The target is the CRISPR system Cms protein Csm2 from Leptotrichia.

Target sequence: MGNSKISFSDFKKENNSERRGSNSRNRNGKNIQNNNWNSPKFKVTEIMKEILEKGYRDKSKNVLRKELVSIEAKNIAENMKITNSQLRAFFNELKKLKQKYIDENEKNVDKLHIELLILKSKLEYKKGGKKITNEFSEFMEKNIDIVIKENTIQSYKDFLVFFETVLGYMYGLGGVNNR

Starting minibinder sequence: MSEKAKQELKELRDDMIEFIGYLNEFVKNHAKTPEDVERAMDLKANGRKEFREDQIRIIEADQ

Here is the predicted structure of the unmutated complex.
């Protein structure tokens, strides 16, 4: 019982970071977009709908889809209204779930899915309270949906590679402005 | 009670309301098995214990 990754103690730490303004407030993510680009070309929702249909892997070759880790990841990064530091914080949390439910030989996809659905509910609640952007919430929720639909350890690993690819593109976009 | 302690208790209460809120949403919208419900119940029970301990800590530190 004491080993929960989504404990009240962890949730307080997240909220305290938001209150103290240790990172720029991400009420809607417009500051990042305004600083780096005149306008986005693609909606995260539409890109994620396509990814949900196609999945992460090229089924004939059993490798990650080339478009996923190139144009799709780049378009997500250009249109996702969140800071690099916030995105990395969520990536680190997802890596901890991988360590607990995959790497440490538990290999329990069902328990991983429970934790992902709880995370989905937290994201919906924070979105309703305008503590995270709709674009980031959509990105996270749809990827959780893909992982649950695929129902394999590999799909979660694929999600983390995709997430890291998006983060890499965001770093490249923000590296000149460092926002 | 000091203004600092009042603010900390308000923030703690707001956080607890949110925490319980999203766990209730998980049970309503996503839980499919008794195991799912049990997980949420365990998190809420542990959270209430932590909340009570934090309340005491804030009040005692204010003295």
């Amino acid at each position: 019982m004491g080993n929960s990754k989504i404990s009240f103690s962890d949730f307080k730490k997240e909220n305290n970071s938001e209150r103290r303004g240790s990172n720029s407030r991400n009420r809607n993510g417009k500051n990042i977009q305004n600083n780096n680009w005149n306008s986005p070309k693609f909606k995260v929702t539409e890109i994620m709908k396509e990814i949900l249909e196609k999945g992460y892997r090229d089924k004939s070759k059993n490798v990650l889809r080339k478009e996923l880790v190139s144009i799709e990841a780049k378009n997500i990064a250009e249109n996702m209204k969140i800071t690099n530091s916030q995105l990395r914080a969520f990536f680190n949390e997802l890596k901890k779930l991988k360590q607990k439910y995959i790497d440490e030989n538990e290999k329990n996809v069902d328990k991983l899915h429970i934790e992902l659905l709880i995370l989905k509910s937290k994201l919906e609640y924070k979105k309703g309270g305008k503590k995270i952007t709709n674009e980031f919430s959509e990105f996270m929720e749809k990827n959780i949906d893909i992982v649950i639909k695929e129902n394999t350890i590999q799909s979660y690993k694929d999600f983390l590679v995709f997430f890291e690819t998006v983060l890499g593109y965001m770093y490249g976009l923000g590296g000149v402005n460092n926002r | 009670m000091s203004e600092k302690a009042k603010q900390e208790l308000k923030e703690l209460r707001d956080d607890m309301i949110e925490f319980i809120g999203y766990l209730n949403e998980f049970v309503k919208n996503h839980a499919k098995t008794p195991e799912d419900v049990e997980r949420a119940m365990d998190l809420k029970a542990n959270g209430r214990k932590e909340f009570r301990e934090d309340q005491i800590r804030i009040i005692e530190a204010d003295q």

All structures here are predicted, and each binding outcome is computed from the modelled interface rather than measured.

Trial 1. What happens when the binder takes the substitution F19I in its first helix?

Result: Predicted affinity decreases sharply. In the starting design, F19 rests against target residues S7, F8 and F11, whereas the isoleucine variant cannot be placed on the target with confidence. A branched aliphatic side chain may fit this surface less well than a flat ring, although there are no reliable new contacts to confirm that. The starting design remains the reference, meaning the best design so far and the one on which the next substitution is made.

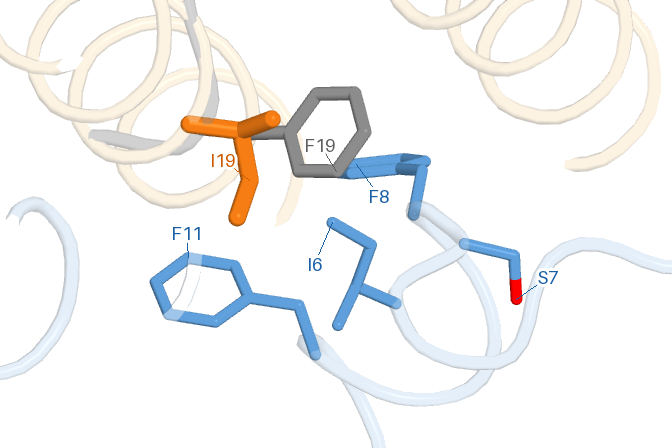
F19I laid onto the earlier pose beside target I6, S7, F8 and F11, with the old side chain in gray, the new one in orange and target residues in blue. Throughout, dashed lines are the polar contacts of just the one model drawn; the text follows the consensus of the predictions, so the two can differ.

Trial 2. How does E25H, further along the first helix, compare with the reference?

Result: The variant ranks higher. Binder E25 lies against target Y125, while histidine instead meets S121 and hydrogen bonds to E124. Elsewhere, binder E18 gains a salt bridge with target K126 and the backbone of binder Y22 bonds to S121, although binder D15 loses its packing against target K12. Replacing a carboxylate near the acidic E124 with a ring that can donate a hydrogen bond plausibly accounts for the gain. E25H is carried forward in the reference.

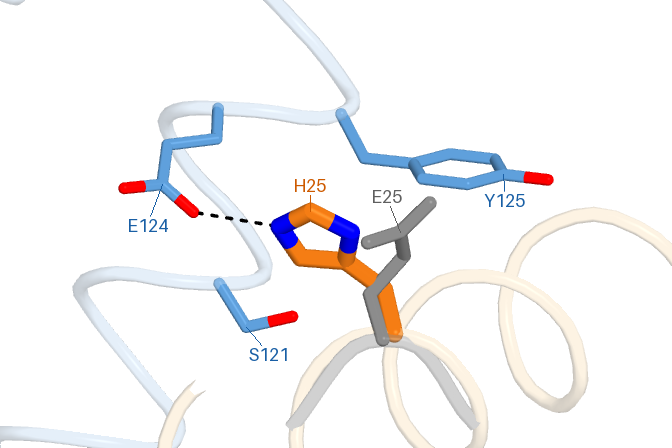
E25H with target residues S121, E124 and Y125.

Trial 3. What does F19T, a small polar residue in place of the ring, do to the design?

Result: Predicted affinity is about unchanged. Threonine gives up the phenylalanine's contacts with target S7, F8 and F11 and finds no lasting partner, and the binder shifts position. Binder E18 now lies against target K126, and binder Y22 against I118. Meanwhile, binder E11 and L12 lose their packing with target R19 and F8, respectively, and binder D15 loses its hydrogen bond to N15. The shifted arrangement may compensate for the missing ring, but the contacts do not explain why threonine is tolerated when isoleucine is not. The reference keeps F19.

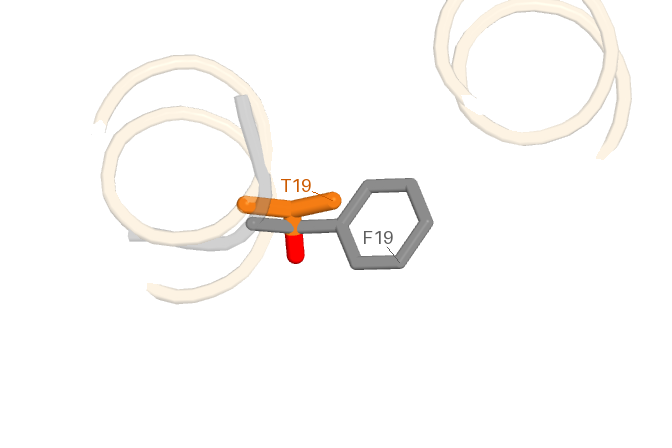
F19T, with the old binder laid onto the new pose.

Trial 4. In the second helix, what is the effect of R39A?

Result: The variant ranks about level with the reference. Binder R39 leans on target I114 and forms a salt bridge with E115, but it also sits near the positive charge of target K100. Alanine only grazes I114, and binder D15 regains its contact with target K12. Losing an attraction and a repulsion together may leave little net change. R39 stays.

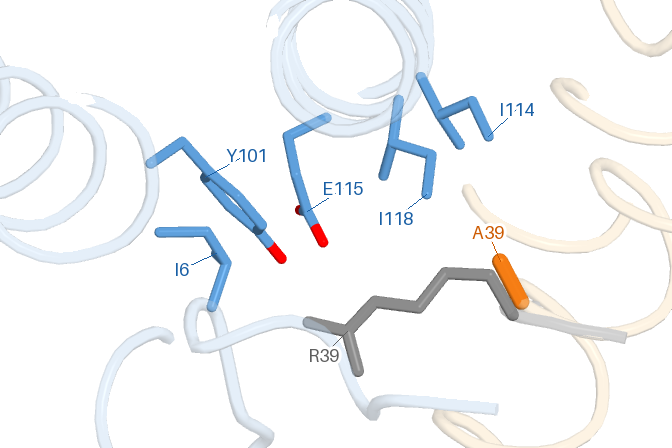
R39A among target residues I6, Y101, I114, E115 and I118.

Trial 5. Back in the first helix, how does the design respond to H25R?

Result: It ranks far lower. Binder H25 touches target S121 and hydrogen bonds to E124, but with arginine the prediction yields no dependable binding arrangement. A positive charge might seem a natural partner for E124, yet arginine fares poorly where even glutamate allows a defined interface. Side-chain length and shape may therefore matter more here than charge alone. The reference retains H25.

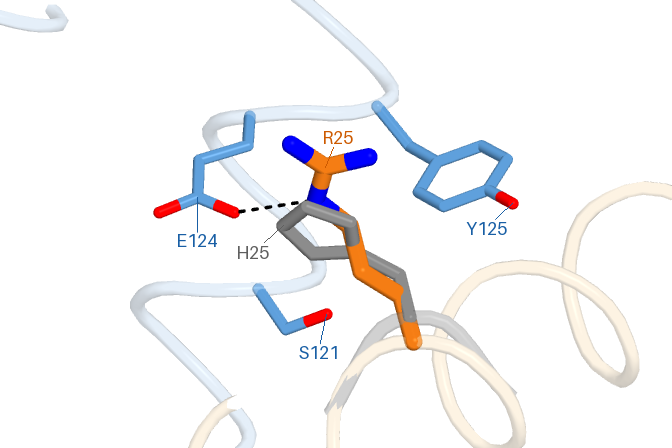
H25R beside target residues S121, E124 and Y125.

Trial 6. What follows from F26N, at the next position in that helix?

Result: There is a large decrease in predicted affinity. The ring of binder F26 covers target L117 and I118, while its backbone hydrogen bonds to S121. With asparagine, the binder's placement becomes uncertain. A short polar amide is probably a poor replacement for a large nonpolar ring against these aliphatic side chains. The substitution is set aside.

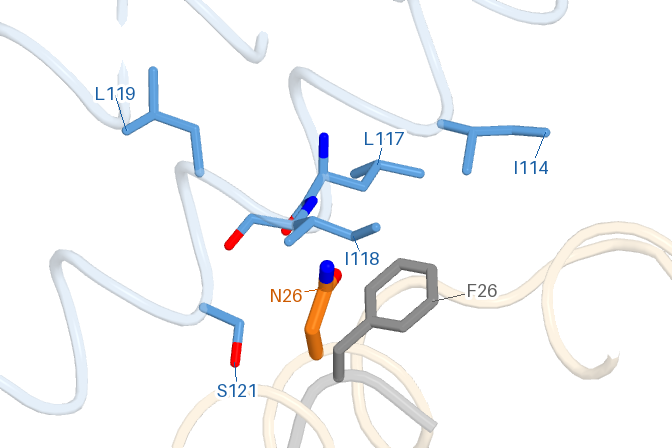
F26N laid onto the earlier pose, with target I114, L117, I118, L119 and S121.

Trial 7. How does Y22H, which exchanges one ring for another in the first helix, fare?

Result: The ranking is essentially the same. Like tyrosine, histidine sits against target F11, K122 and Y125 and keeps the hydrogen bond from its backbone to S121. Added packing of binder D15, H25 and F26 against target K12, E124 and S121, respectively, brings no clear benefit. The smaller ring appears able to do the same job, which suggests that the tyrosine hydroxyl is dispensable. Y22 remains in the reference.

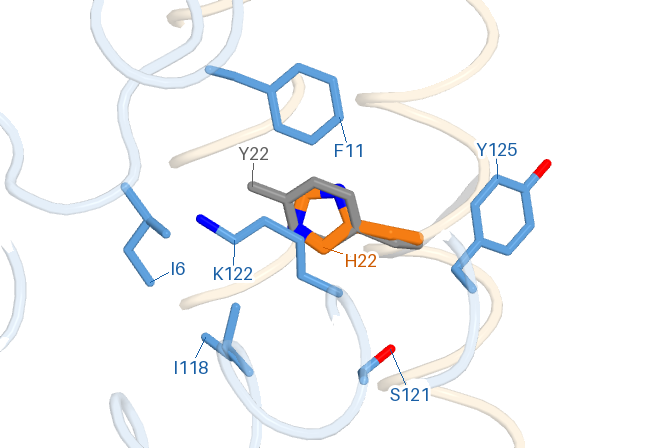
Y22H with target residues I6, F11, I118, S121, K122 and Y125.

Trial 8. What does the charge reversal E50R do in the second helix?

Result: Predicted affinity decreases greatly. Binder E50 lies against target F8 and hydrogen bonds to the backbone of S9, whereas the arginine variant has no trustworthy modelled position. A carboxylate can accept a hydrogen bond from a backbone NH, and arginine's side chain cannot. Losing that bond is a likely cause, perhaps together with bringing positive charge toward target K12. E50 is kept.

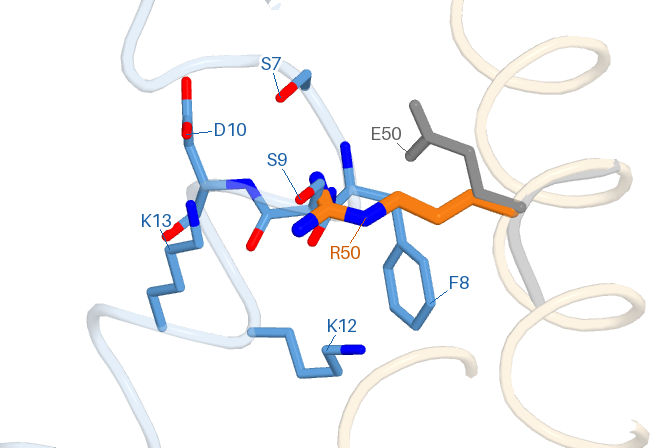
E50R laid onto the earlier pose, near target S7, F8, S9, D10, K12 and K13.

Trial 9. Where does F19Y, which adds a hydroxyl to this first-helix ring, rank?

Result: It ranks higher than the reference. Tyrosine preserves the phenylalanine's packing against target S7, F8 and F11 and adds hydrogen bonds to the backbone of I6 and F8. Binder D15 also picks up contact with target K12, and binder Y22 with I118. The likely advantage is that the ring keeps its fit while the hydroxyl engages polar groups on the target's main chain. F19Y joins E25H in the reference.

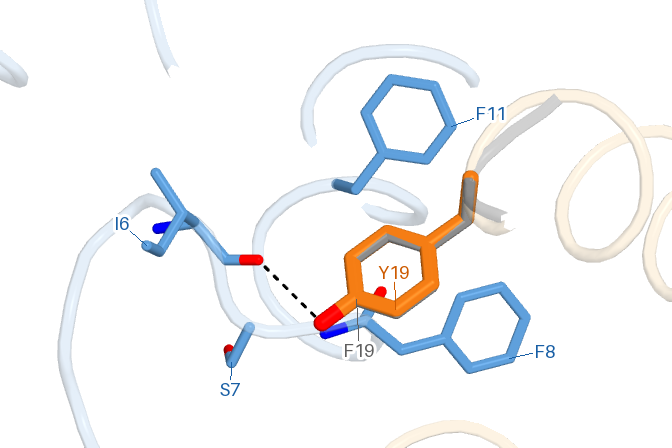
F19Y with target residues I6, S7, F8 and F11.

Trial 10. What is the outcome of D36A in the second helix?

Result: Predicted affinity increases. Binder D36 makes only glancing contact with target I114, whereas alanine settles against it. Binder Y22 loses its contact with target I118, but the design still comes out ahead. A methyl group probably suits the nonpolar isoleucine better than a carboxylate that prefers water, and alanine's tendency to form helices may also help. The reference now carries E25H, F19Y and D36A.

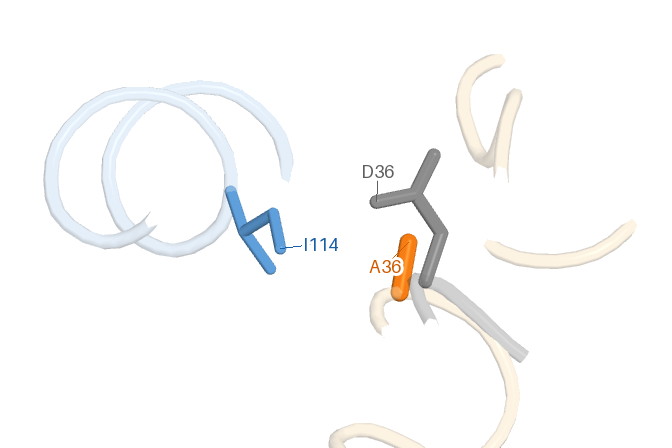
D36A next to target residue I114.

Trial 11. How does G21S, which gives a first-helix position a side chain, affect the design?

Result: The design ranks lower. Binder G21 scarcely reaches target Y125, and serine makes fuller contact with it. Binder Y22 and L43 also gain packing against target S121 and I6, respectively, but the salt bridge between binder E18 and target K126 disappears. That loss may contribute, as may the cost of fitting a hydroxyl close against Y125. Added contact does not guarantee a better prediction, and G21 stays.

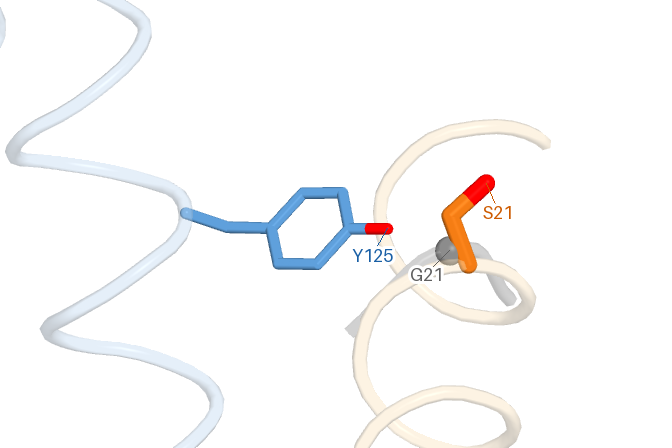
G21S next to target residue Y125.

Trial 12. What happens with H30D, toward the end of the first helix?

Result: Predicted affinity decreases steeply. Binder H30 nestles against target L117, K120 and S121 and hydrogen bonds to E124. Aspartate offers only a hydrogen bond to S121. Binder F26 gains contact with S121, but binder H25 loses its bond to E124, and binder Y19 its bond to the backbone of target I6. The short acidic side chain probably both sacrifices the ring's packing and repels E124. The reference keeps H30.

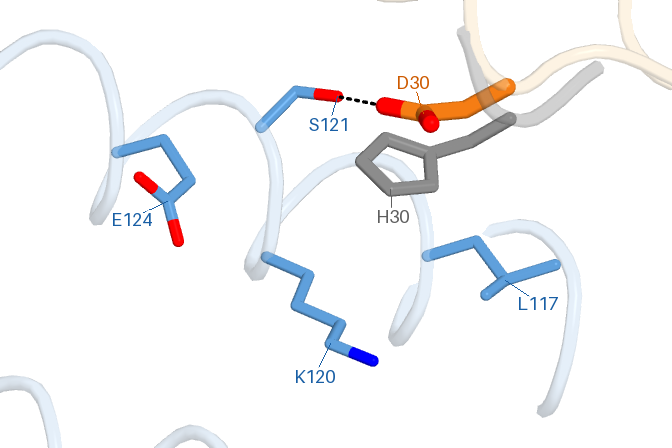
H30D with target residues L117, K120, S121 and E124.

Trial 13. How does Y19W, with its larger ring system, compare in the first helix?

Result: The two designs rank about equally. Tryptophan keeps the packing against target S7, F8 and F11 and extends it to I6, but lacks tyrosine's hydrogen bonds to the target backbone. Binder Y22 also comes against target S121, and binder L43 against I6. Broader packing seems to offset the missing polar interactions. With no clear gain, Y19 is retained.

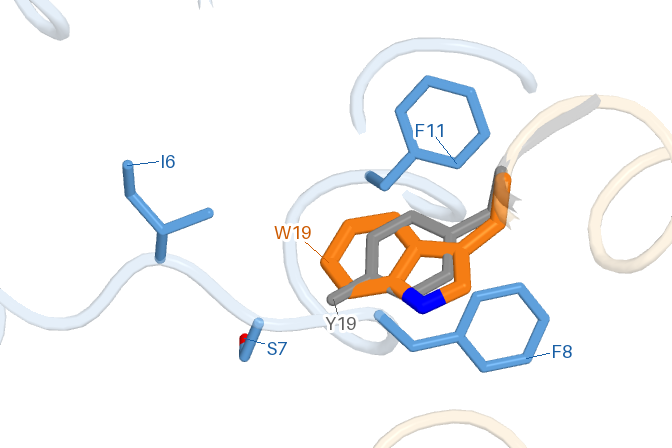
Y19W with target residues I6, S7, F8 and F11.

Trial 14. What comes of E18L, which makes an acidic first-helix position nonpolar?

Result: Predicted affinity holds roughly steady. Binder E18 lies against target F11 and Y125, hydrogen bonds to N15 and forms salt bridges with K126 and K131. Leucine keeps only the F11 contact, and binder Y19 loses its bond to the backbone of target I6. The contacts alone do not explain so little change. One possibility is that these polar interactions barely repay the cost of taking charged groups away from water. E18 remains.

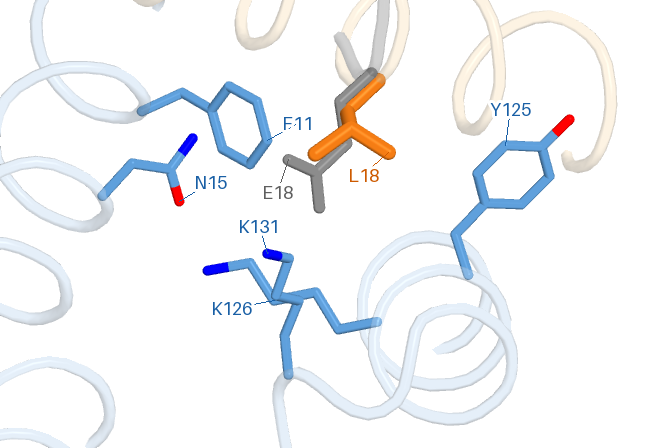
E18L among target residues F11, N15, Y125, K126 and K131.

Trial 15. What does adding a hydroxyl through F26Y do in the first helix?

Result: The variant ranks lower. Like phenylalanine, tyrosine covers target L117 and I118 and bonds through its backbone to S121, but binder H30 no longer packs against L117. The hydroxyl gains no hydrogen bond to the target and may disturb the neighbouring histidine. Taken with F26N, this suggests that the patch prefers a wholly nonpolar side chain. F26 is kept.

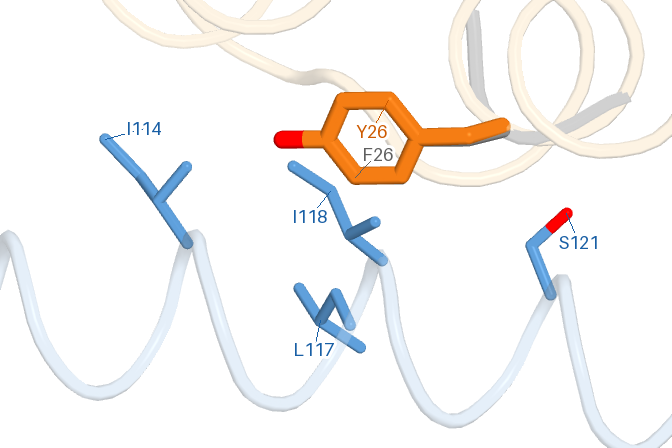
F26Y with target residues I114, L117, I118 and S121.

The best design overall carries E25H, F19Y and D36A. It ranks far higher than the starting design, and its interface is predicted with confidence.

Final minibinder sequence: MSEKAKQELKELRDDMIEYIGYLNHFVKNHAKTPEAVERAMDLKANGRKEFREDQIRIIEADQ

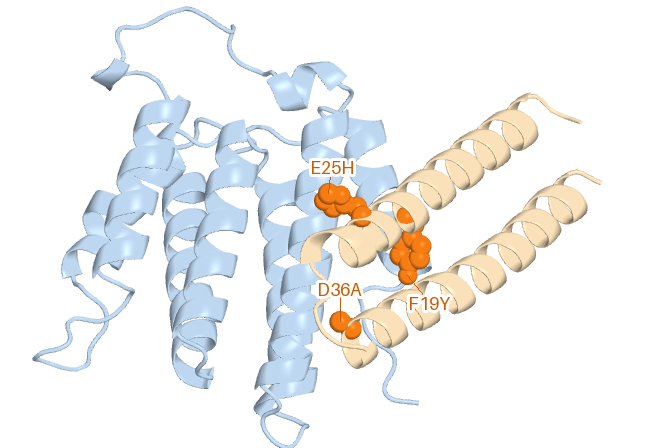
The whole final complex, with the target in pale blue, the binder in pale orange and the side chains from E25H, F19Y and D36A as orange spheres.

Against Csm2, the predictions favor a binder whose first helix presents a row of rings, each matched to its surroundings. Position 19 does best with tyrosine, which packs around target F8 and F11 and bonds to the nearby backbone, or with tryptophan, which covers more surface. Position 22 accepts tyrosine or histidine against target F11, K122 and Y125, while position 26 favors phenylalanine over target L117 and I118. Histidines at 25 and 30 combine packing near target S121 with hydrogen bonds to E124. On the second helix, the predictions favor a small nonpolar alanine at 36 against target I114, and glutamate at 50 to bond with the backbone of target S9.

Binder E11, L12, D15, M16, F51 and D54 add contacts around target F8, K12, N15 and R19, and binder E35 meets target K111 and I114, but their preferences are untested. The salt bridges of binder E18 or R39 can be given up with little predicted cost. The predictions disfavor isoleucine at 19, even though threonine matches phenylalanine there in a shifted pose. They also argue against serine in place of glycine at 21, arginine at 25 or 50, a polar group at 26 and aspartate at 30.